Minibinder design against a Streptomyces SUKH-3 immunity protein

The starting design was a helical minibinder of 67 residues that sat with its first and third helices against the target, a SUKH-3 immunity protein from Streptomyces. All structures and binding outcomes here were computed, and none was measured in an assay.

Target sequence: MPRLTTPAAIDAWLTEGGWHPGRDVGEDAASEAIAAVVETYRTEGVDIAPSAPAVTFIREHAFVKVLKQADPDDYVEFKPILAFKGQAEDIEELGKSLGTTLFPIGWDTYEGGTFLIDENDRFFYVHWSGNHYLGTGKYAALISLMTDDFKDAEDLYV

Starting design: MPSFHKAKEVMKKYKENGKIDVEELKEVFKDFPPENAKKLYQVLSFLFDQYGADEDELVEVIEAIQQ

Co-folded model of the target and the binder:
């Protein structure tokens, strides 16, 4: 798979999954997906709410699936999600450590990490190996993801 | 570092053969930090449910990995 090192390369990659400039799944679809994941987290005892960056990202990208590797089972999927049972408290603890409010916006089926965004448009990746910071803004974050250039989220703990 | 991709490959073979290759899963998770046992359970529980594996086998596999 090619290394995606520019915003234009990221846009081309997202386009393979049905994304386009100006894409909007609409208020109703976004609100429904958000409400469903909020309820799922609540069943694990965790209250989450989307910030403006989360709503904006979800409206533009929700339900886009893009290949990460040649295998069609290995993709990035953008949607509000609780990928693994019991993960909600881990995400809550990360938000407290960062002093921010995190909201889930997707996951990676190749390595099994969950993508999160905070109210400052910072992107995080929760994985078995640890908690990672991907960057501020979607292009920095997706380039970081696709080039395996992860920073330690602990560097941002308050 | 554990690989979700490699664990998925073991579970795909289970779907074909009806038997979980415990030794291959141990190899996938061999460097998994013991303090992250909760994350091991989360990943394996998801995979066993996804591929229809028995909960009794899940406990056995987790115990084998953590030895």
């Amino acid at each position: 798979m090619p290394r995606l090192t520019t915003p234009a390369a990221i846009d081309a990659w997202l386009t393979e999954g049905g994304w386009h400039p100006g894409r909007d799944v609409g208020e109703d679809a976004a609100s429904e997906a958000i409400a469903a994941v909020v309820e799922t987290y609540r069943t694990e005892g965790v209250d989450i709410a989307p910030s403006a960056p989360a709503v904006t990202f979800i409206r533009e990208h929700a339900f886009v699936k893009v290949l990460k590797q040649a295998d069609p089972d290995d993709y990035v999927e953008f949607k509000p999600i609780l990928a693994f049972k019991g993960q909600a408290e881990d995400i809550e603890e990360l938000g407290k450590s960062l002093g921010t409010t995190l909201f889930p916006i997707g996951w990676d089926t190749y390595e099994g990490g969950t993508f999160l965004i905070d109210e400052n448009d910072r992107f995080f990746y929760v994985h078995w190996s640890g908690n990672h910071y991907l960057g501020t803004g979607k292009y920095a974050a997706l380039i970081s993801l696709m080039t395996d250039d992860f920073k330690d989220a602990e560097d941002l703990y308050v | 570092m554990p690989s979700f991709h490699k664990a998925k490959e073991v579970m795909k073979k289970y779907k074909e053969n009806g038997k979980i290759d415990v030794e291959e899963l141990k190899e996938v998770f061999k460097d998994f930090p013991p303090e992250n046992a909760k994350k091991l359970y989360q990943v394996l529980s998801f995979l066993f449910d996804q591929y229809g594996a028995d909960e009794d086998e899940l406990v056995e596999v987790i115990e084998a990995i953590q030895q």

On binder helix 1, F4 nestled among target F84, W107 and T109 to G112, H5 made a backbone hydrogen bond with target Y110, and K8 and K12 paired with target D74 and D73. On helix 3, F46 lay against target F84 and W107, Q42 hydrogen-bonded to target G86 and D90, and K38 paired with target E89 and D90. Binder F32, K39 and V43 gathered around target W128.

Each step mutated the parent sequence, meaning the best binder design up to that point.

Step 1. The Q42G and F46I variant was a weaker predicted binder than the parent sequence. Q42 had supplied hydrogen bonds and F46 an aromatic ring against target F84 and W107. The variant could not be placed reliably on the target, and either loss may have been responsible.

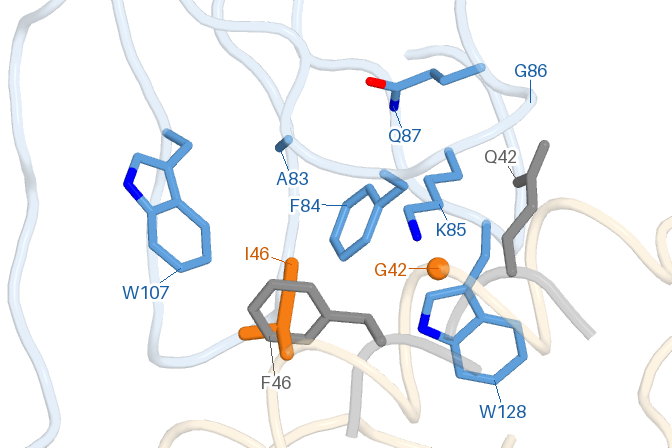
Q42G and F46I near target F84, G86 and W107, with old side chains in gray, new ones in orange and target residues in blue. Throughout, dashed lines are the polar contacts of just the one model drawn; the text follows the consensus of the predictions, so the two can differ.

Step 2. Once E9Q was introduced, the modelled interaction strengthened greatly, and the variant became the parent sequence. E9, on helix 1, had made no stable contact, and Q9 only grazed target D71. Removing a negative charge near this acidic loop may have eased repulsion. Binder P34 and E35 also settled onto target W128 and S129, with a backbone hydrogen bond between E35 and W128.

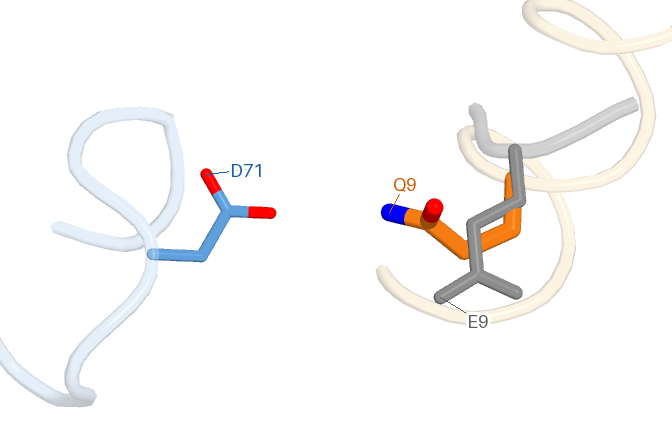
E9Q beside target D71.

Step 3. For predicted binding, N36L was strongly detrimental. This loop asparagine had no lasting contact, and leucine merely brushed target W128. Binder P34 and E35 lost their packing and hydrogen bond with W128, suggesting that leucine disturbed the shape of the loop.

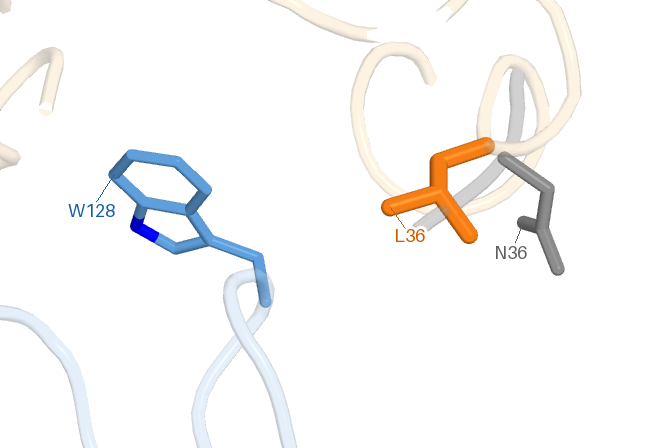
N36L beside target W128.

Step 4. The computed effect of V43A on binding was unfavorable. The helix 3 valine had rested on target W128, whereas alanine touched target F84. Binder N36 and L40 met W128 as P34 and E35 let go, so the smaller side chain apparently led to a poorer fit around the tryptophan.

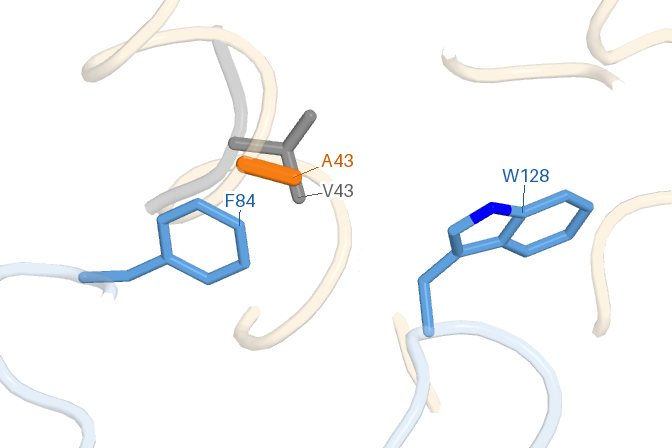
V43A with target F84 and W128.

Step 5. With P34E and K38E in place, the design was predicted to bind more loosely. Loop residue P34 had leaned on target W128, and K38 had formed salt bridges with target E89 and D90. Neither glutamate held a contact. Reversing the charge opposite an acidic patch plausibly hurt, though the mutations were not tested separately.

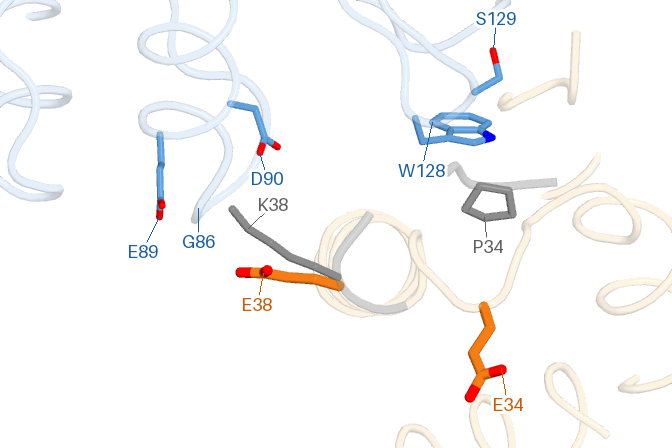
P34E and K38E with target E89, D90, W128 and S129.

Step 6. Set against the parent sequence, the S3Q variant was a weaker predicted binder. Serine, early in helix 1, had skimmed target H127 and W128. Glutamine pressed against W128 while binder P34 and E35 lost their contacts there, perhaps crowded out by the longer side chain.

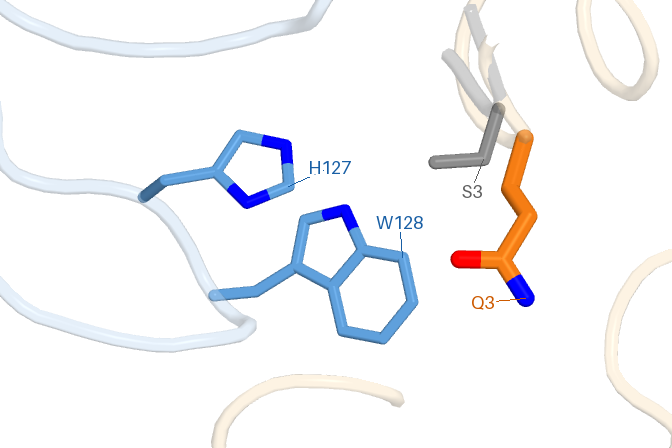
S3Q with target H127 and W128.

Step 7. Once P2I and H5W were introduced, the modelled interaction weakened sharply. Both original residues had lain against target Y110, and H5 had also hydrogen-bonded to target D74. No dependable pose emerged. Tryptophan may have been too bulky for this polar site, but its effect could not be separated from that of P2I.

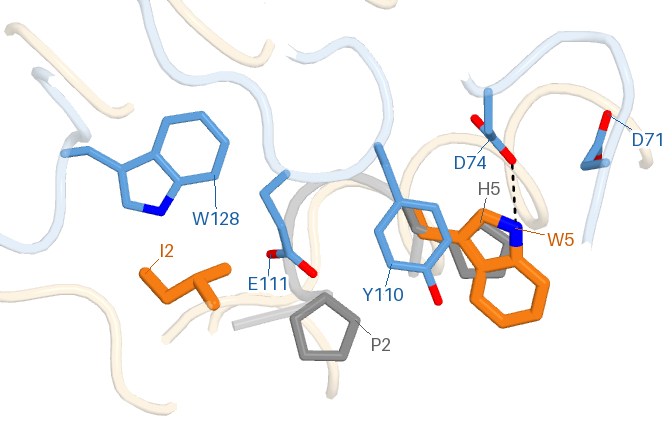
P2I and H5W with target D71, D74, Y110 and E111.

Step 8. For predicted binding, F29W with E35G was highly detrimental. On helix 2, the new tryptophan met target W128 as F29 had. In the loop, G35 lost the backbone hydrogen bond to W128 and the packing against target S129 and G130. Glycine flexibility, the larger ring, or both may have unseated the loop.

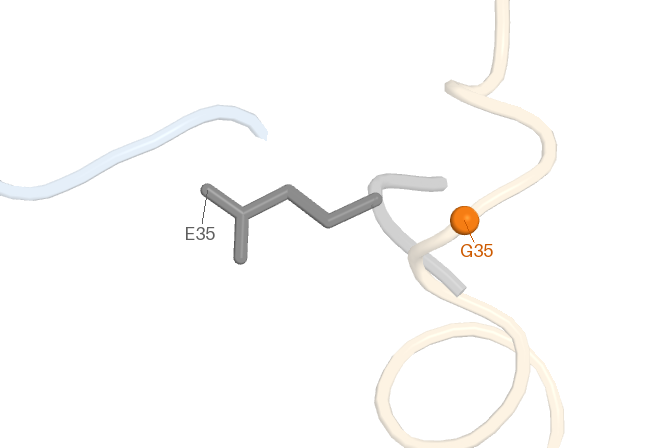
E35G, with the old binder laid onto the new pose.

Step 9. The computed effect of F4N was very unfavorable. The phenyl ring had fitted among target F84, T109, E111 and G112, and the variant had no reliable placement. A small polar amide probably could not replace this hydrophobic anchor.

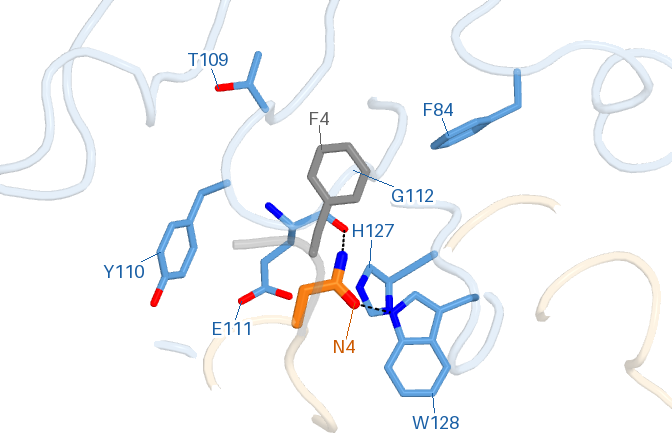
F4N among target F84, T109, Y110, E111 and G112.

Step 10. With D49E in place, the design was expected to bind more loosely. The helix 3 aspartate had no stable partner, while the longer glutamate formed a salt bridge with target K85. However, binder P34 and E35 lost contacts with target W128 and S129, which may have outweighed the gain.

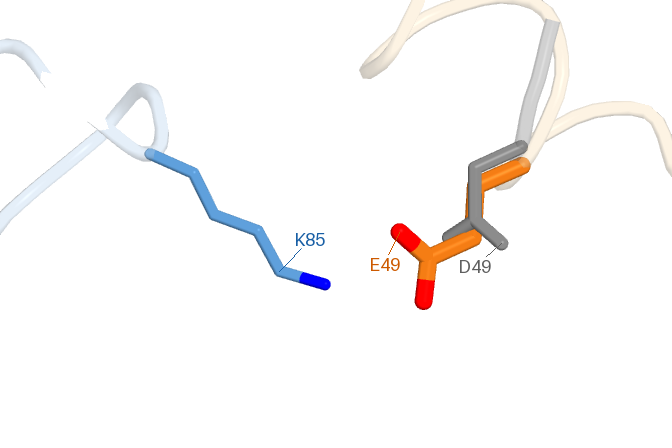
D49E beside target K85.

Step 11. The P2G and D49E variant was a stronger predicted binder than the parent sequence and replaced it. E49 again paired with target K85. Near the N-terminus, P2 had rested on target Y110, whereas the G2 backbone hydrogen-bonded to target E111. Binder S3 gained hydrogen bonds to E111, and F4 a backbone bond to Y110, although P34 and E35 again lost contacts with target W128. Since D49E alone had hurt, the improvement pointed to P2G, which may have freed the backbone to approach E111.

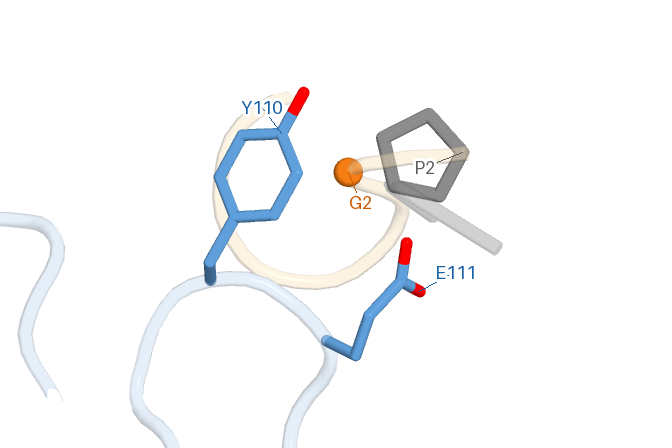
P2G with target Y110 and E111.

Step 12. Once Q50E was introduced, the modelled interaction strengthened, and the mutation joined the parent sequence. Neither residue at this helix 3 position had a steady contact with the target, so direct contacts did not explain the gain. Elsewhere, binder S3 hydrogen-bonded to target H127, K12 paired with target D71, and the F32 backbone bonded to target W128, while binder P33 and N36 lost contacts.

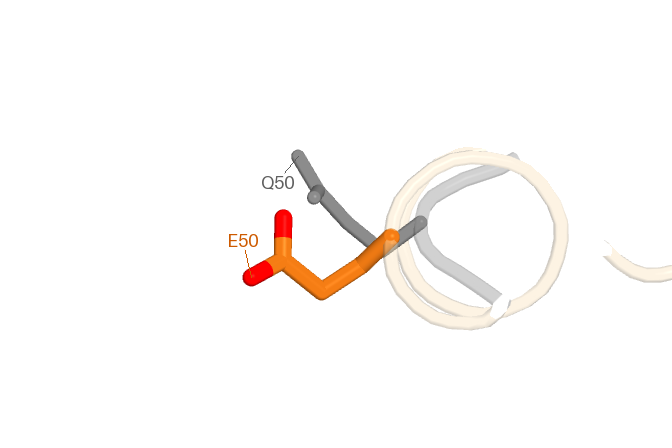
Q50E, with no target residue close enough to be drawn.

Step 13. For predicted binding, Q42M was detrimental. Glutamine had hydrogen-bonded to target D90 and the G86 backbone. Methionine lay along target F84 to Q87 without those bonds, suggesting that nonpolar packing was a poor substitute at this point on helix 3.

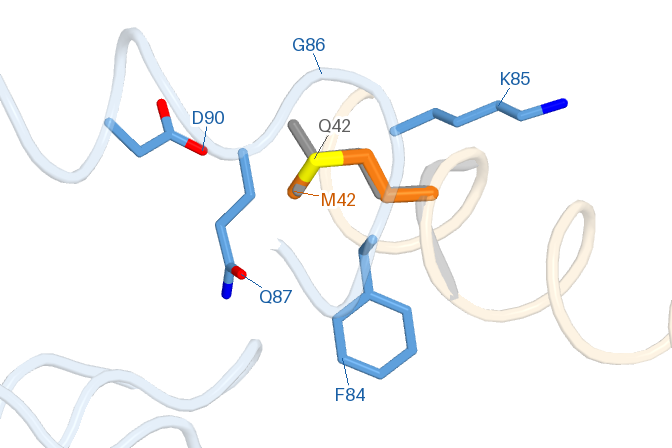
Q42M with target F84, K85, G86, Q87 and D90.

Step 14. The computed effect of F46Y was roughly neutral, and the parent sequence was kept. Tyrosine lay against target F84 and W107 just as phenylalanine had, so the shared ring appeared to matter more than the added hydroxyl.

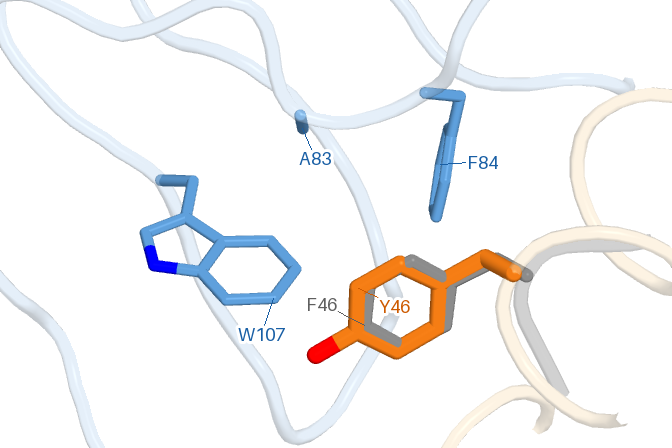
F46Y with target A83, F84 and W107.

Step 15. With the reversion G2P, the design was predicted to bind far more loosely. Proline returned to target Y110, and binder positions 2 and 3 lost hydrogen bonds to target E111. This was consistent with proline being rigid and lacking a backbone NH.

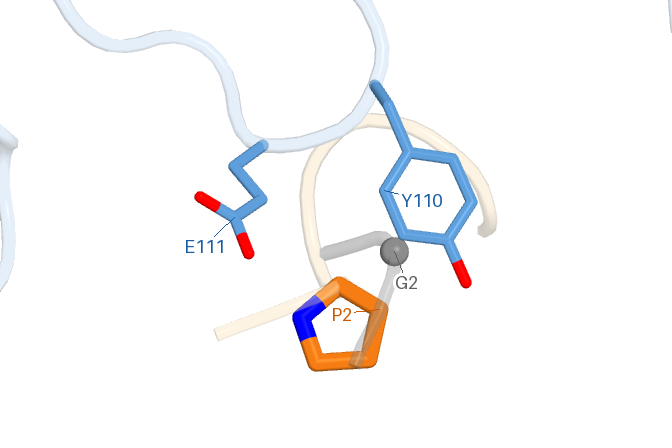
G2P with target Y110 and E111.

Step 16. The G2P and E35D variant was predicted to bind about as well as the parent sequence, which was retained. Proline again contacted target Y110, and S3 lost bonds to target E111, though the binder M1 backbone now gained one. D35 kept the backbone bond to target W128 and the packing against S129. E35D thus seemed to offset the cost of proline, but its nearly unchanged contacts did not show how.

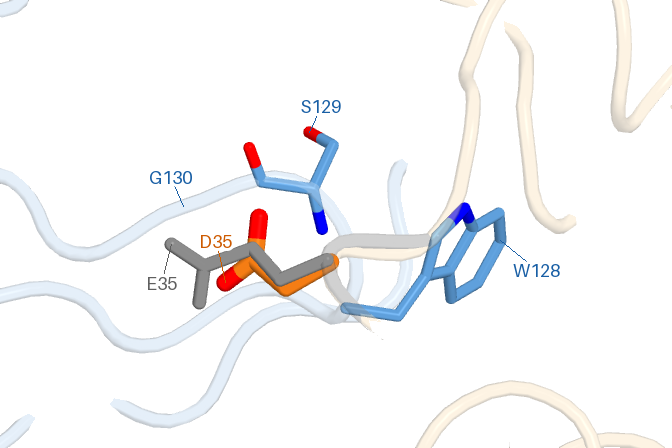
E35D with target W128, S129 and G130.

The best design came from step 12. It carried P2G, E9Q, D49E and Q50E, had a confidently modelled interface, and was predicted to bind far better than the starting design.

Final design: MGSFHKAKQVMKKYKENGKIDVEELKEVFKDFPPENAKKLYQVLSFLFEEYGADEDELVEVIEAIQQ

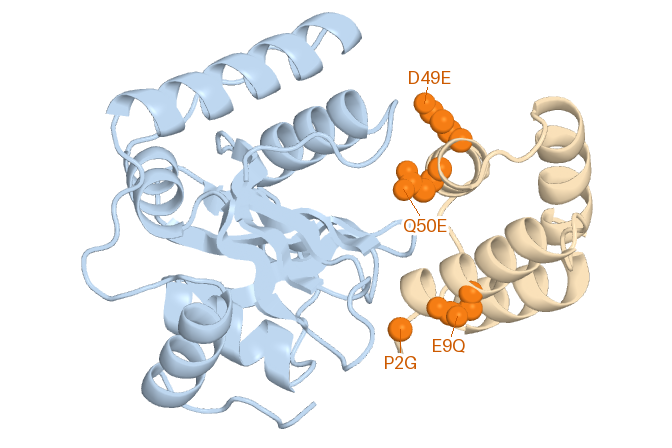
The final complex, with the target in pale blue, the binder in pale orange and side chains that differ from the start as orange spheres.

Against this target, the predictions favored aromatic anchors around target F84: phenylalanine at binder position 4, and phenylalanine or tyrosine at 46. They also favored enclosing target W128 with binder F29, P34, K39 and V43, together with a backbone hydrogen bond from glutamate or aspartate at 35. Glutamine at 3, asparagine at 4, leucine at 36 and alanine at 43 were best avoided.

Around that core, the predictions favored lysines at binder positions 8, 12 and 38 facing the target's acidic patches, neutral glutamine over glutamate at 9, and hydrogen-bonding glutamine over methionine at 42. Glycine at 2 and serine at 3 suited target E111, and restoring proline at 2 was tolerated only alongside E35D. Glutamate at 50 helped without a direct contact, whereas glutamate at 49 reached target K85 but did not improve predicted binding on its own.